The binder covers a mostly helical surface of an RNA polymerase sigma-70 region 2 domain-containing protein from unclassified Gemmatimonadota. Tyrosines, alanines and aliphatic side chains make up much of this patch, with arginine and glutamate alongside.

Target sequence: MTQPLTPDACLVERMAAGDRGAGQELAERHRLSVYARVYAMLIDPGAAEQVVVQTFDQAWRSAREFKASAASPLAWLVGIARGLAERRKRWMARSDSPIEPPRS

Starting binder, a 121-residue nanobody: QVQLVESGGGMVQPGGSLRLSCAASGFTFGPYLAHWVRRAPGKGPEWVSTIVDGDGYISYADSVEGRFTISRDNAKNTLYLQMNSLKPEDTALYYCAKVVASRYTTFLEYWGQGTQVTVSS

In silico complex, binder last:
């Protein structure tokens, strides 16, 4: 536990090169931090979990676009998560409308 | 098995203060987050505050920001909610929750039984 960890930016570079182990390690490091921020927006544990999964899926697909000079990897992940959470929040608000009841 | 026990609730006049505690027992996991959530009579749950172990992130509901402070003492495995400038609208059963990540990319939530806060004029 006292060994230095691989820097987050190095993990993202390895993800961009196709290393799924790096992607898994990044997710294990940060999924709780991402969850907390999404939960503050959605106040729904299940919705927050789904957004966390989506966040790391999108991070995997867009790892080549990450620039360490522009943001920390955590800030980048949080930016992805906020966008997904905002879309999810709008969908949840529309689901309270009369046009989409789960039962009419 | 994690157990959470809230305490520190009671009756207080508007403008008063209370400090809630949430003592955790059982296994201590790695990184976790903790919430305070409240349920007023006849209403659904309302999130109050969150703290994330490790990265220092803290957030509050708009209705309590500036009046409530979440904190923790990891040596005592205890979460706190300092509540100042209390209003009748703060009357509720206050729950703490602890959330840890499981190995299957899911989250496990643990909840206490709640402690009653009553603010009456």
């Amino acid at each position: 536990m006292t060994q230095p960890l691989t820097p987050d930016a190095c993990l993202v570079e390895r993800m961009a090169a196709g290393d799924r182990g790096a992607g898994q390690e990044l997710a294990e490091r940060h999924r709780l931090s991402v969850y907390a921020r999404v939960y503050a927006m959605l106040i729904d544990p299940g919705a927050a979990e789904q957004v966390v999964v989506q966040t790391f899926d999108q991070a995997w697909r867009s790892a080549r676009e990450f620039k360490a000079s522009a943001a920390s990897p955590l800030a980048w992940l949080v930016g992805i998560a906020r966008g997904l959470a905002e879309r999810r929040k709008r969908w949840m608000a529309r689901s309270d409308s009369p046009i989409e009841p789960p039962r009419s | 098995q994690v157990q959470l026990v809230e305490s520190g609730g009671g009756m207080v006049q508007p403008g008063g203060s209370l400090r809630l505690s949430c003592a955790a027992s059982g296994f201590t996991f790695g990184p976790y987050l903790a919430h305070w959530v409240r349920r007023a009579p006849g209403k659904g749950p309302e999130w109050v505050s969150t703290i994330v172990d490790g990265d220092g992130y803290i957030s509050y509901a708009d209705s309590v920001e500036g009046r409530f402070t979440i904190s923790r003492d990891n040596a005592k495995n205890t979460l706190y909610l300092q509540m100042n400038s209390l209003k009748p609208e703060d009357t509720a059963l206050y729950y703490c929750a602890k959330v840890v990540a499981s190995r299957y990319t899911t989250f496990l939530e643990y909840w206490g039984q709640g402690t009653q806060v009553t603010v009456s004029s």

Numbering runs sequentially along each chain and follows no antibody scheme. All structures and outcomes here are computed predictions, and none comes from an experiment.

At the start, the binder's CDR1 and framework Trp47 lie against the target between Leu32 and Ile43. CDR2 meets target Ser33, Ala36 and Arg37, while CDR3 reaches Arg31, Tyr35 and Glu49, among others. Each variant adds one mutation to the template, the best design so far.

## Variant 1: Tyr57Lys

Mutating tyrosine 57 to lysine in CDR2 weakens predicted binding. The tyrosine rests against target Ala36 and Arg37, whereas the lysine variant cannot be placed reliably. Trading a ring for a positive charge beside an arginine is a plausible cause.

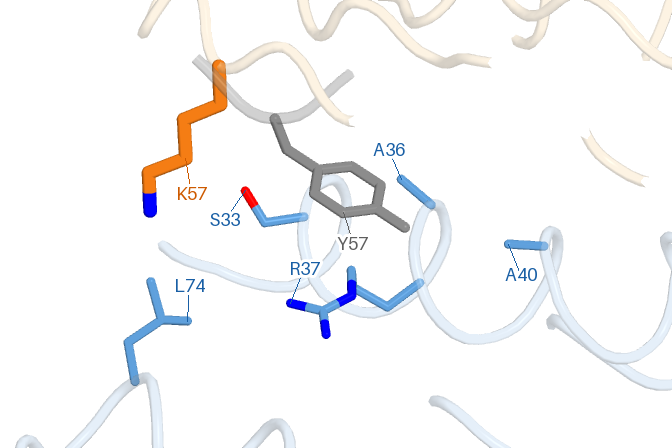
Tyrosine 57 (gray) to lysine (orange), with target residues including Ala36 and Arg37 in blue. Only one of the repeated predictions is pictured each time, with dashes for its possible hydrogen bonds; the text counts only contacts that most of the models share.

## Variant 2: Arg103Trp

With arginine 103 to tryptophan in CDR3, predicted affinity decreases sharply. The arginine only grazes target Arg31, and the variant has no dependable pose, so the contacts do not explain so large a loss.

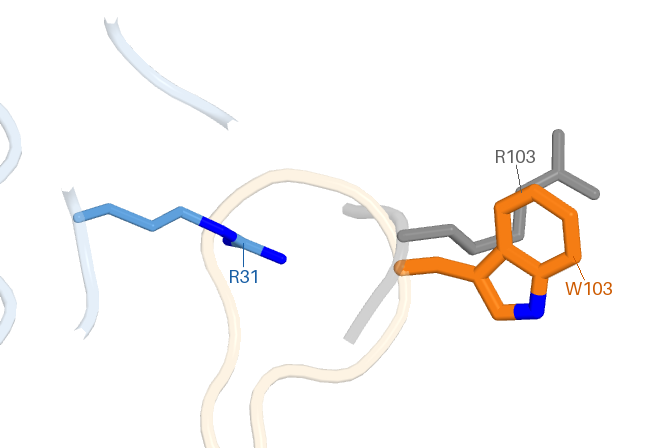
Arginine 103 to tryptophan, beside target Arg31.

## Variant 3: Phe107Ile

Phenylalanine 107 to isoleucine, also in CDR3, is predicted to be deleterious. Phenylalanine contacts target Arg31, Leu32, Tyr35, Glu49 and Val52, with a backbone hydrogen bond to Glu49. Isoleucine keeps only the packing against Tyr35 and Glu49, probably because it is too short to span the site.

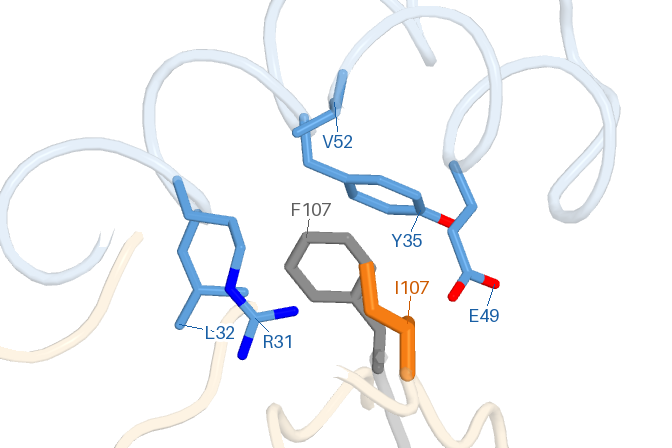
Phenylalanine 107 to isoleucine, among target Arg31, Leu32, Tyr35, Glu49 and Val52.

## Variant 4: Arg103Leu

Changing arginine 103 to leucine gives weaker predicted binding. Both side chains merely brush target Arg31, so the contacts offer no reason. Since both hydrophobic replacements fare poorly, the position may prefer a polar or charged residue.

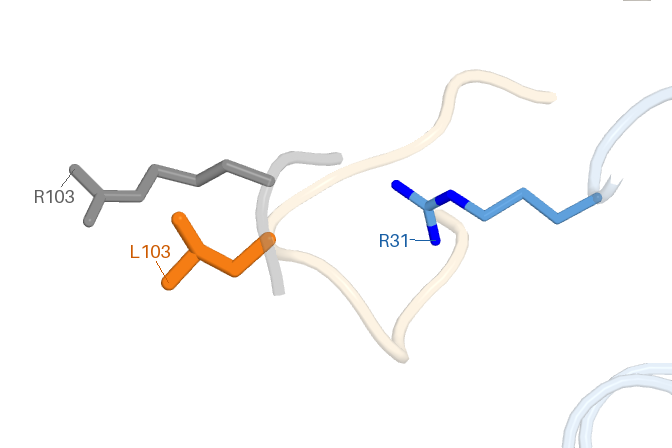
Arginine 103 to leucine, beside target Arg31.

## Variant 5: Glu109Tyr

Mutating glutamate 109 to tyrosine in CDR3 increases predicted affinity, and this variant becomes the template. Glutamate hydrogen-bonds to target Tyr35 and lies against target Pro45. Tyrosine keeps that bond, adds one to target Glu49 and packs against target Ile99 instead. Elsewhere, binder Pro45, Tyr95 and Tyr104 gain contacts with target Glu100, Pro101 and Gln24, respectively. A neutral hydrogen-bond donor probably suits the vicinity of Glu49 better than another carboxylate.

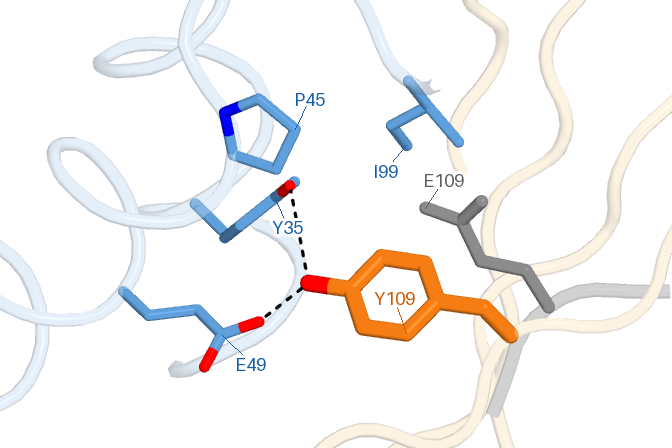
Glutamate 109 to tyrosine, with target Tyr35, Pro45, Glu49 and Ile99.

## Variant 6: Ser59Met

Serine 59 to methionine in CDR2 decreases predicted affinity. Serine hardly reaches target Ala40, while methionine lies against Ala36 and Arg37. However, binder Asp55 loses its hydrogen bond to target Ser33 and its salt bridge to Arg37, suggesting that the added packing displaces more valuable polar contacts.

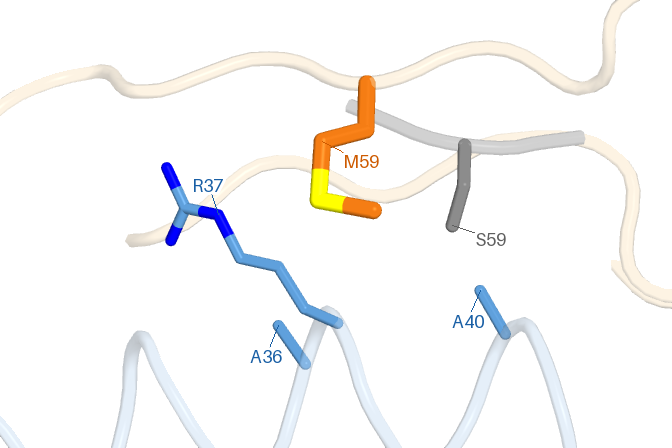
Serine 59 to methionine, near target Ala36, Arg37 and Ala40.

## Variant 7: Tyr109Pro

With tyrosine 109 to proline, predicted binding is weaker. The bonds to target Tyr35 and Glu49 and the packing against Ile99 disappear, and proline makes no lasting contact in return. It may also distort the base of CDR3.

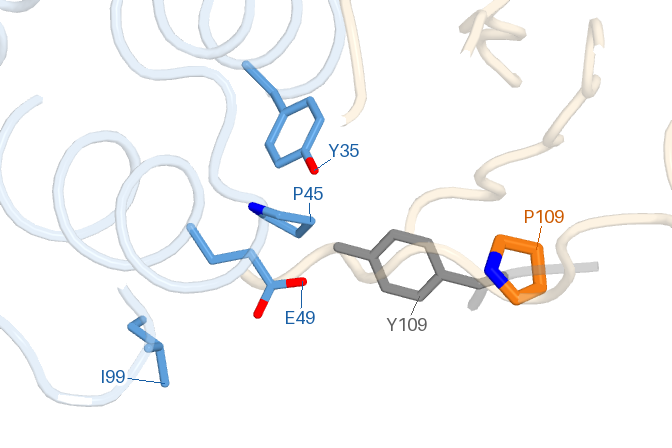
Tyrosine 109 to proline, with target Tyr35, Pro45, Glu49 and Ile99.

## Variant 8: Asp55Gly

Aspartate 55 to glycine in CDR2 is predicted to be deleterious. Removing the carboxylate removes the hydrogen bond to target Ser33 and the salt bridge to Arg37, which is the likely cost. Farther away, binder Tyr104 also lets go of target Gln24 and Arg31.

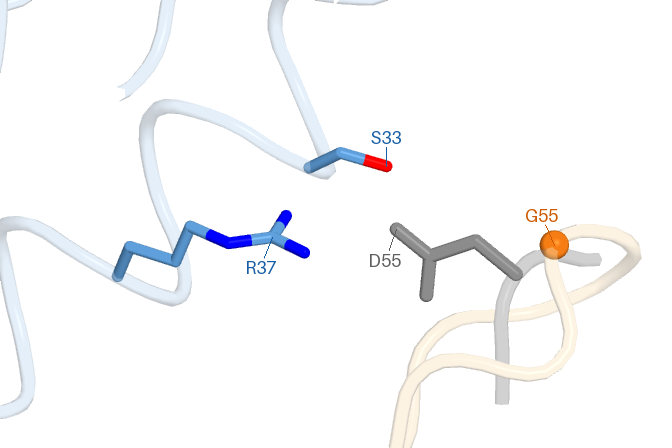
Aspartate 55 to glycine, facing target Ser33 and Arg37.

## Variant 9: Ser59Tyr

Changing serine 59 to tyrosine makes predicted binding much weaker. Serine sits at the fringe of target Ala40, and no reliable pose emerges for tyrosine. Together with the methionine result, this suggests there is little room for bulk here.

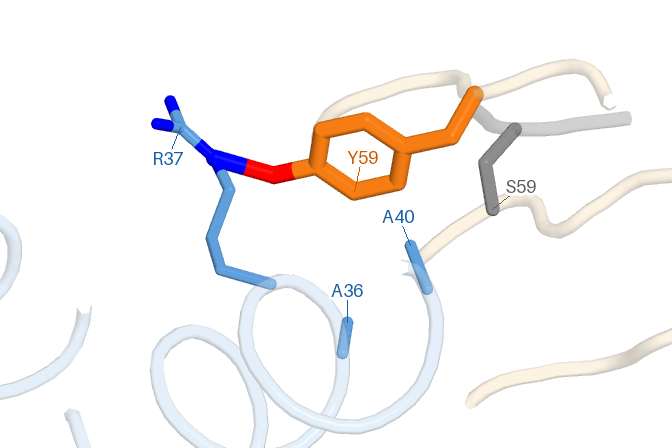
Serine 59 to tyrosine, near target Ala36, Arg37 and Ala40.

## Variant 10: Tyr57Gln

Tyrosine 57 to glutamine decreases predicted affinity. Packing against target Ala36 and Arg37 gives way to glancing contacts with Ser33 and Leu74, and binder Asp55 loses its salt bridge. The ring may both cover the helix and hold target Arg37 in place.

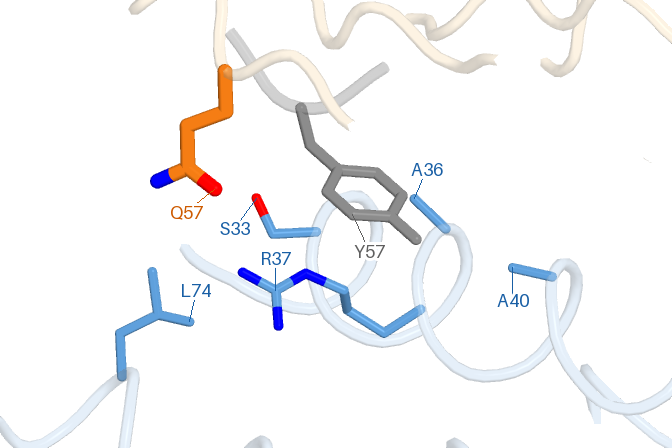
Tyrosine 57 to glutamine, with target Ser33, Ala36, Arg37, Ala40 and Leu74.

## Variant 11: Tyr57Trp

Tyrosine 57 to tryptophan is predicted to be beneficial and joins Tyr109 in the template. The indole keeps the contacts with target Ala36 and Arg37 and extends to Ala40, plausibly because small alanines leave room for a broad ring. Meanwhile, binder Tyr109 shifts its packing from target Ile99 to Tyr35 and Pro45, and binder Tyr104 releases target Gln24 and Arg31.

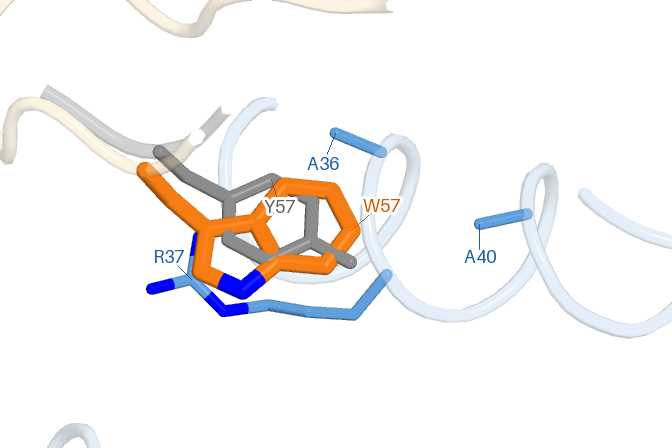
Tyrosine 57 to tryptophan, with target Ala36, Arg37 and Ala40.

## Variant 12: Ala101Met

Mutating alanine 101 to methionine in CDR3 weakens predicted binding. Alanine touches target Arg31, and methionine adds Leu32. Yet binder His35 loses target Ile99, and binder Pro45 loses target Pro98 and Glu100, so the larger residue may disturb the fit elsewhere.

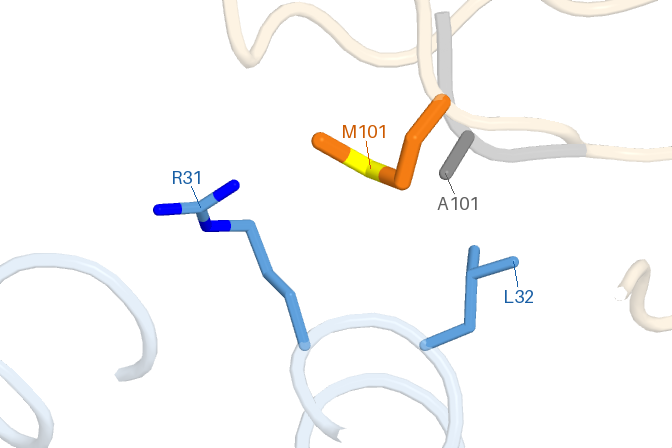
Alanine 101 to methionine, beside target Arg31 and Leu32.

## Variant 13: Trp57Phe

With tryptophan 57 to phenylalanine, predicted affinity decreases. The smaller ring still covers target Ala36 and Arg37 but misses Ala40, and binder Thr106 loses a backbone hydrogen bond to target Arg31. Ring size seems to matter as well as aromatic character.

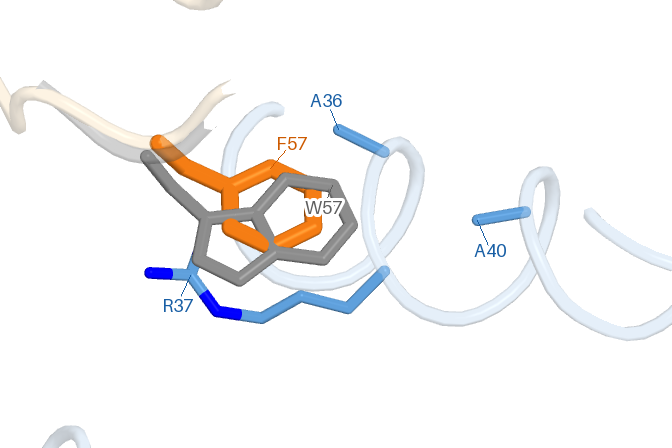
Tryptophan 57 to phenylalanine, with target Ala36, Arg37 and Ala40.

## Variant 14: Tyr109Ile

Tyrosine 109 to isoleucine gives weaker predicted binding. Isoleucine retains the contact with target Pro45 but loses the packing against Tyr35 and the hydrogen bonds to Tyr35 and Glu49. Of the residues tried here, only tyrosine combines a ring with a hydroxyl, which may explain its advantage.

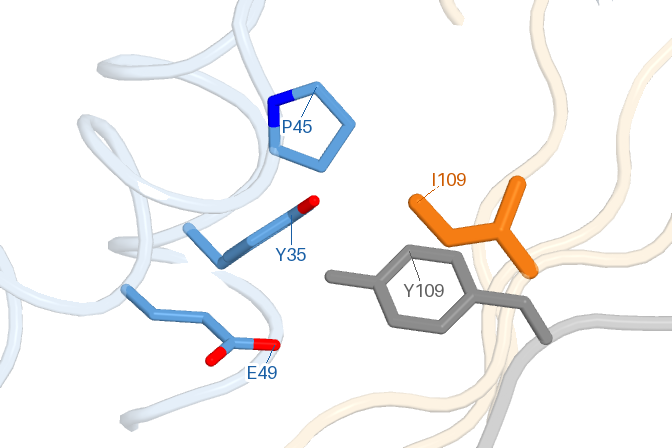
Tyrosine 109 to isoleucine, with target Tyr35, Pro45 and Glu49.

## Variant 15: Phe107Met

Changing phenylalanine 107 to methionine strengthens predicted binding, and the mutation is carried into the template. Methionine gives up target Arg31, keeps Leu32, Tyr35 and Glu49, and restores the backbone hydrogen bond to Glu49 seen at the start. Its flexible, unbranched chain may fit where isoleucine does not, and let the loop settle. Binder Thr105 now meets target Val53, and binder Tyr104 replaces Thr106 in the backbone bond to target Arg31, although binder Tyr109 loses its bond to Glu49.

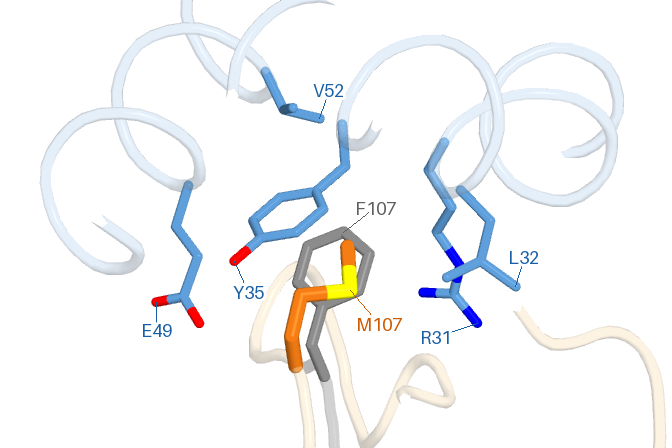
Phenylalanine 107 to methionine, among target Arg31, Leu32, Tyr35, Glu49 and Val52.

## Variant 16: Leu33Ile

Leucine 33 to isoleucine in CDR1 decreases predicted affinity. Both isomers lie against target Leu32, Tyr35 and Ala36, and binder Arg39 even gains a salt bridge to target Glu100. The contacts leave this loss unexplained.

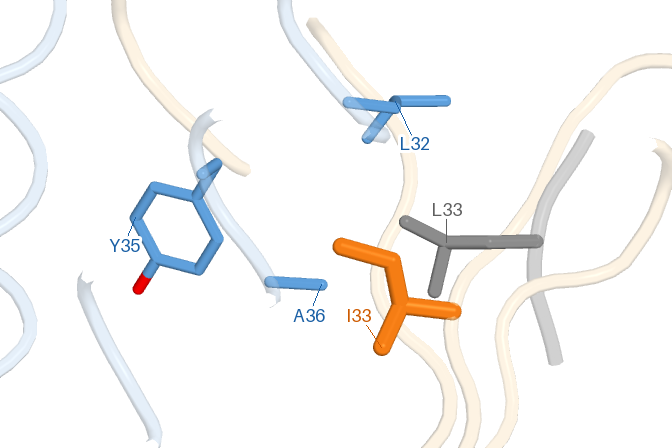
Leucine 33 to isoleucine, with target Leu32, Tyr35 and Ala36.

## Variant 17: Thr105Val

Threonine 105 to valine in CDR3 is predicted to be neutral, and the template keeps threonine. These similarly shaped residues both contact target Val53, so the hydroxyl appears to matter little.

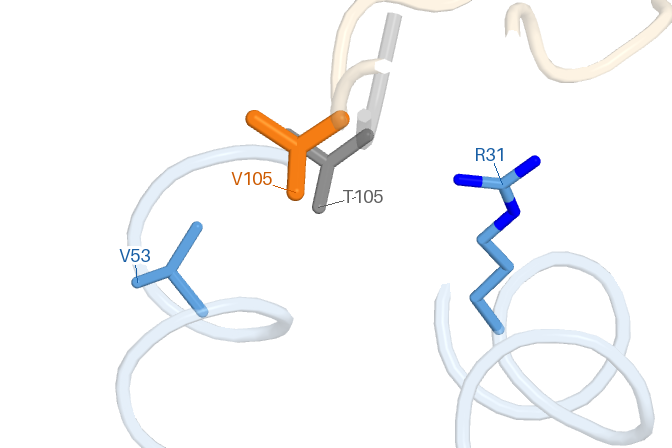
Threonine 105 to valine, with target Arg31 and Val53.

## What this surface favors

The best design is variant 15, which combines tyrosine 57 to tryptophan, phenylalanine 107 to methionine and glutamate 109 to tyrosine. Its predicted binding is much stronger than that of the starting nanobody, though confidence in the modelled interface is moderate.

Final sequence: QVQLVESGGGMVQPGGSLRLSCAASGFTFGPYLAHWVRRAPGKGPEWVSTIVDGDGWISYADSVEGRFTISRDNAKNTLYLQMNSLKPEDTALYYCAKVVASRYTTMLYYWGQGTQVTVSS

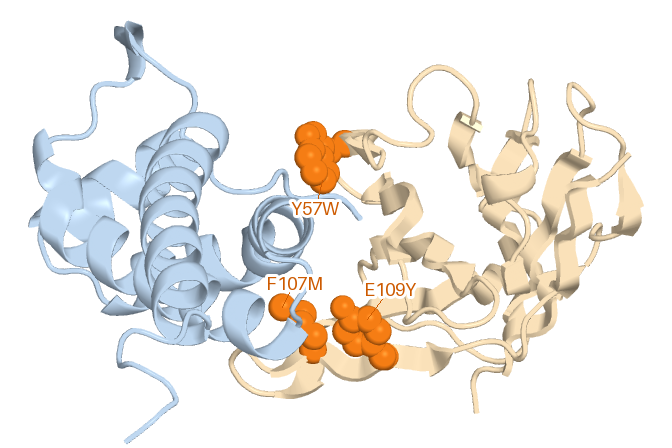
The final complex, with the target pale blue, the binder pale orange and the side chains that differ from the start as orange spheres.

In CDR2, the predictions favor a large aromatic at binder position 57 over target Ala36 and Arg37. Tryptophan does best, although its contact with Ala40 does not persist in the final model. Beside it, they favor aspartate at 55 to pair with target Ser33 and Arg37.

Around target Tyr35, they favor leucine at binder position 33, a flexible hydrophobic methionine at 107 and a hydrogen-bonding tyrosine at 109. Position 105 accepts threonine or valine. Binder His35 and Trp47 cover target Tyr39 in both the starting and final designs, but no variant tests them.

The predictions argue against bulk at binder positions 59 and 101, hydrophobic replacements for Arg103, lysine or glutamine at 57, proline at 109, and isoleucine at 33, 107 or 109. Extra local packing appears not to pay when it unsettles useful contacts elsewhere, such as the salt bridge from binder Asp55 to target Arg37.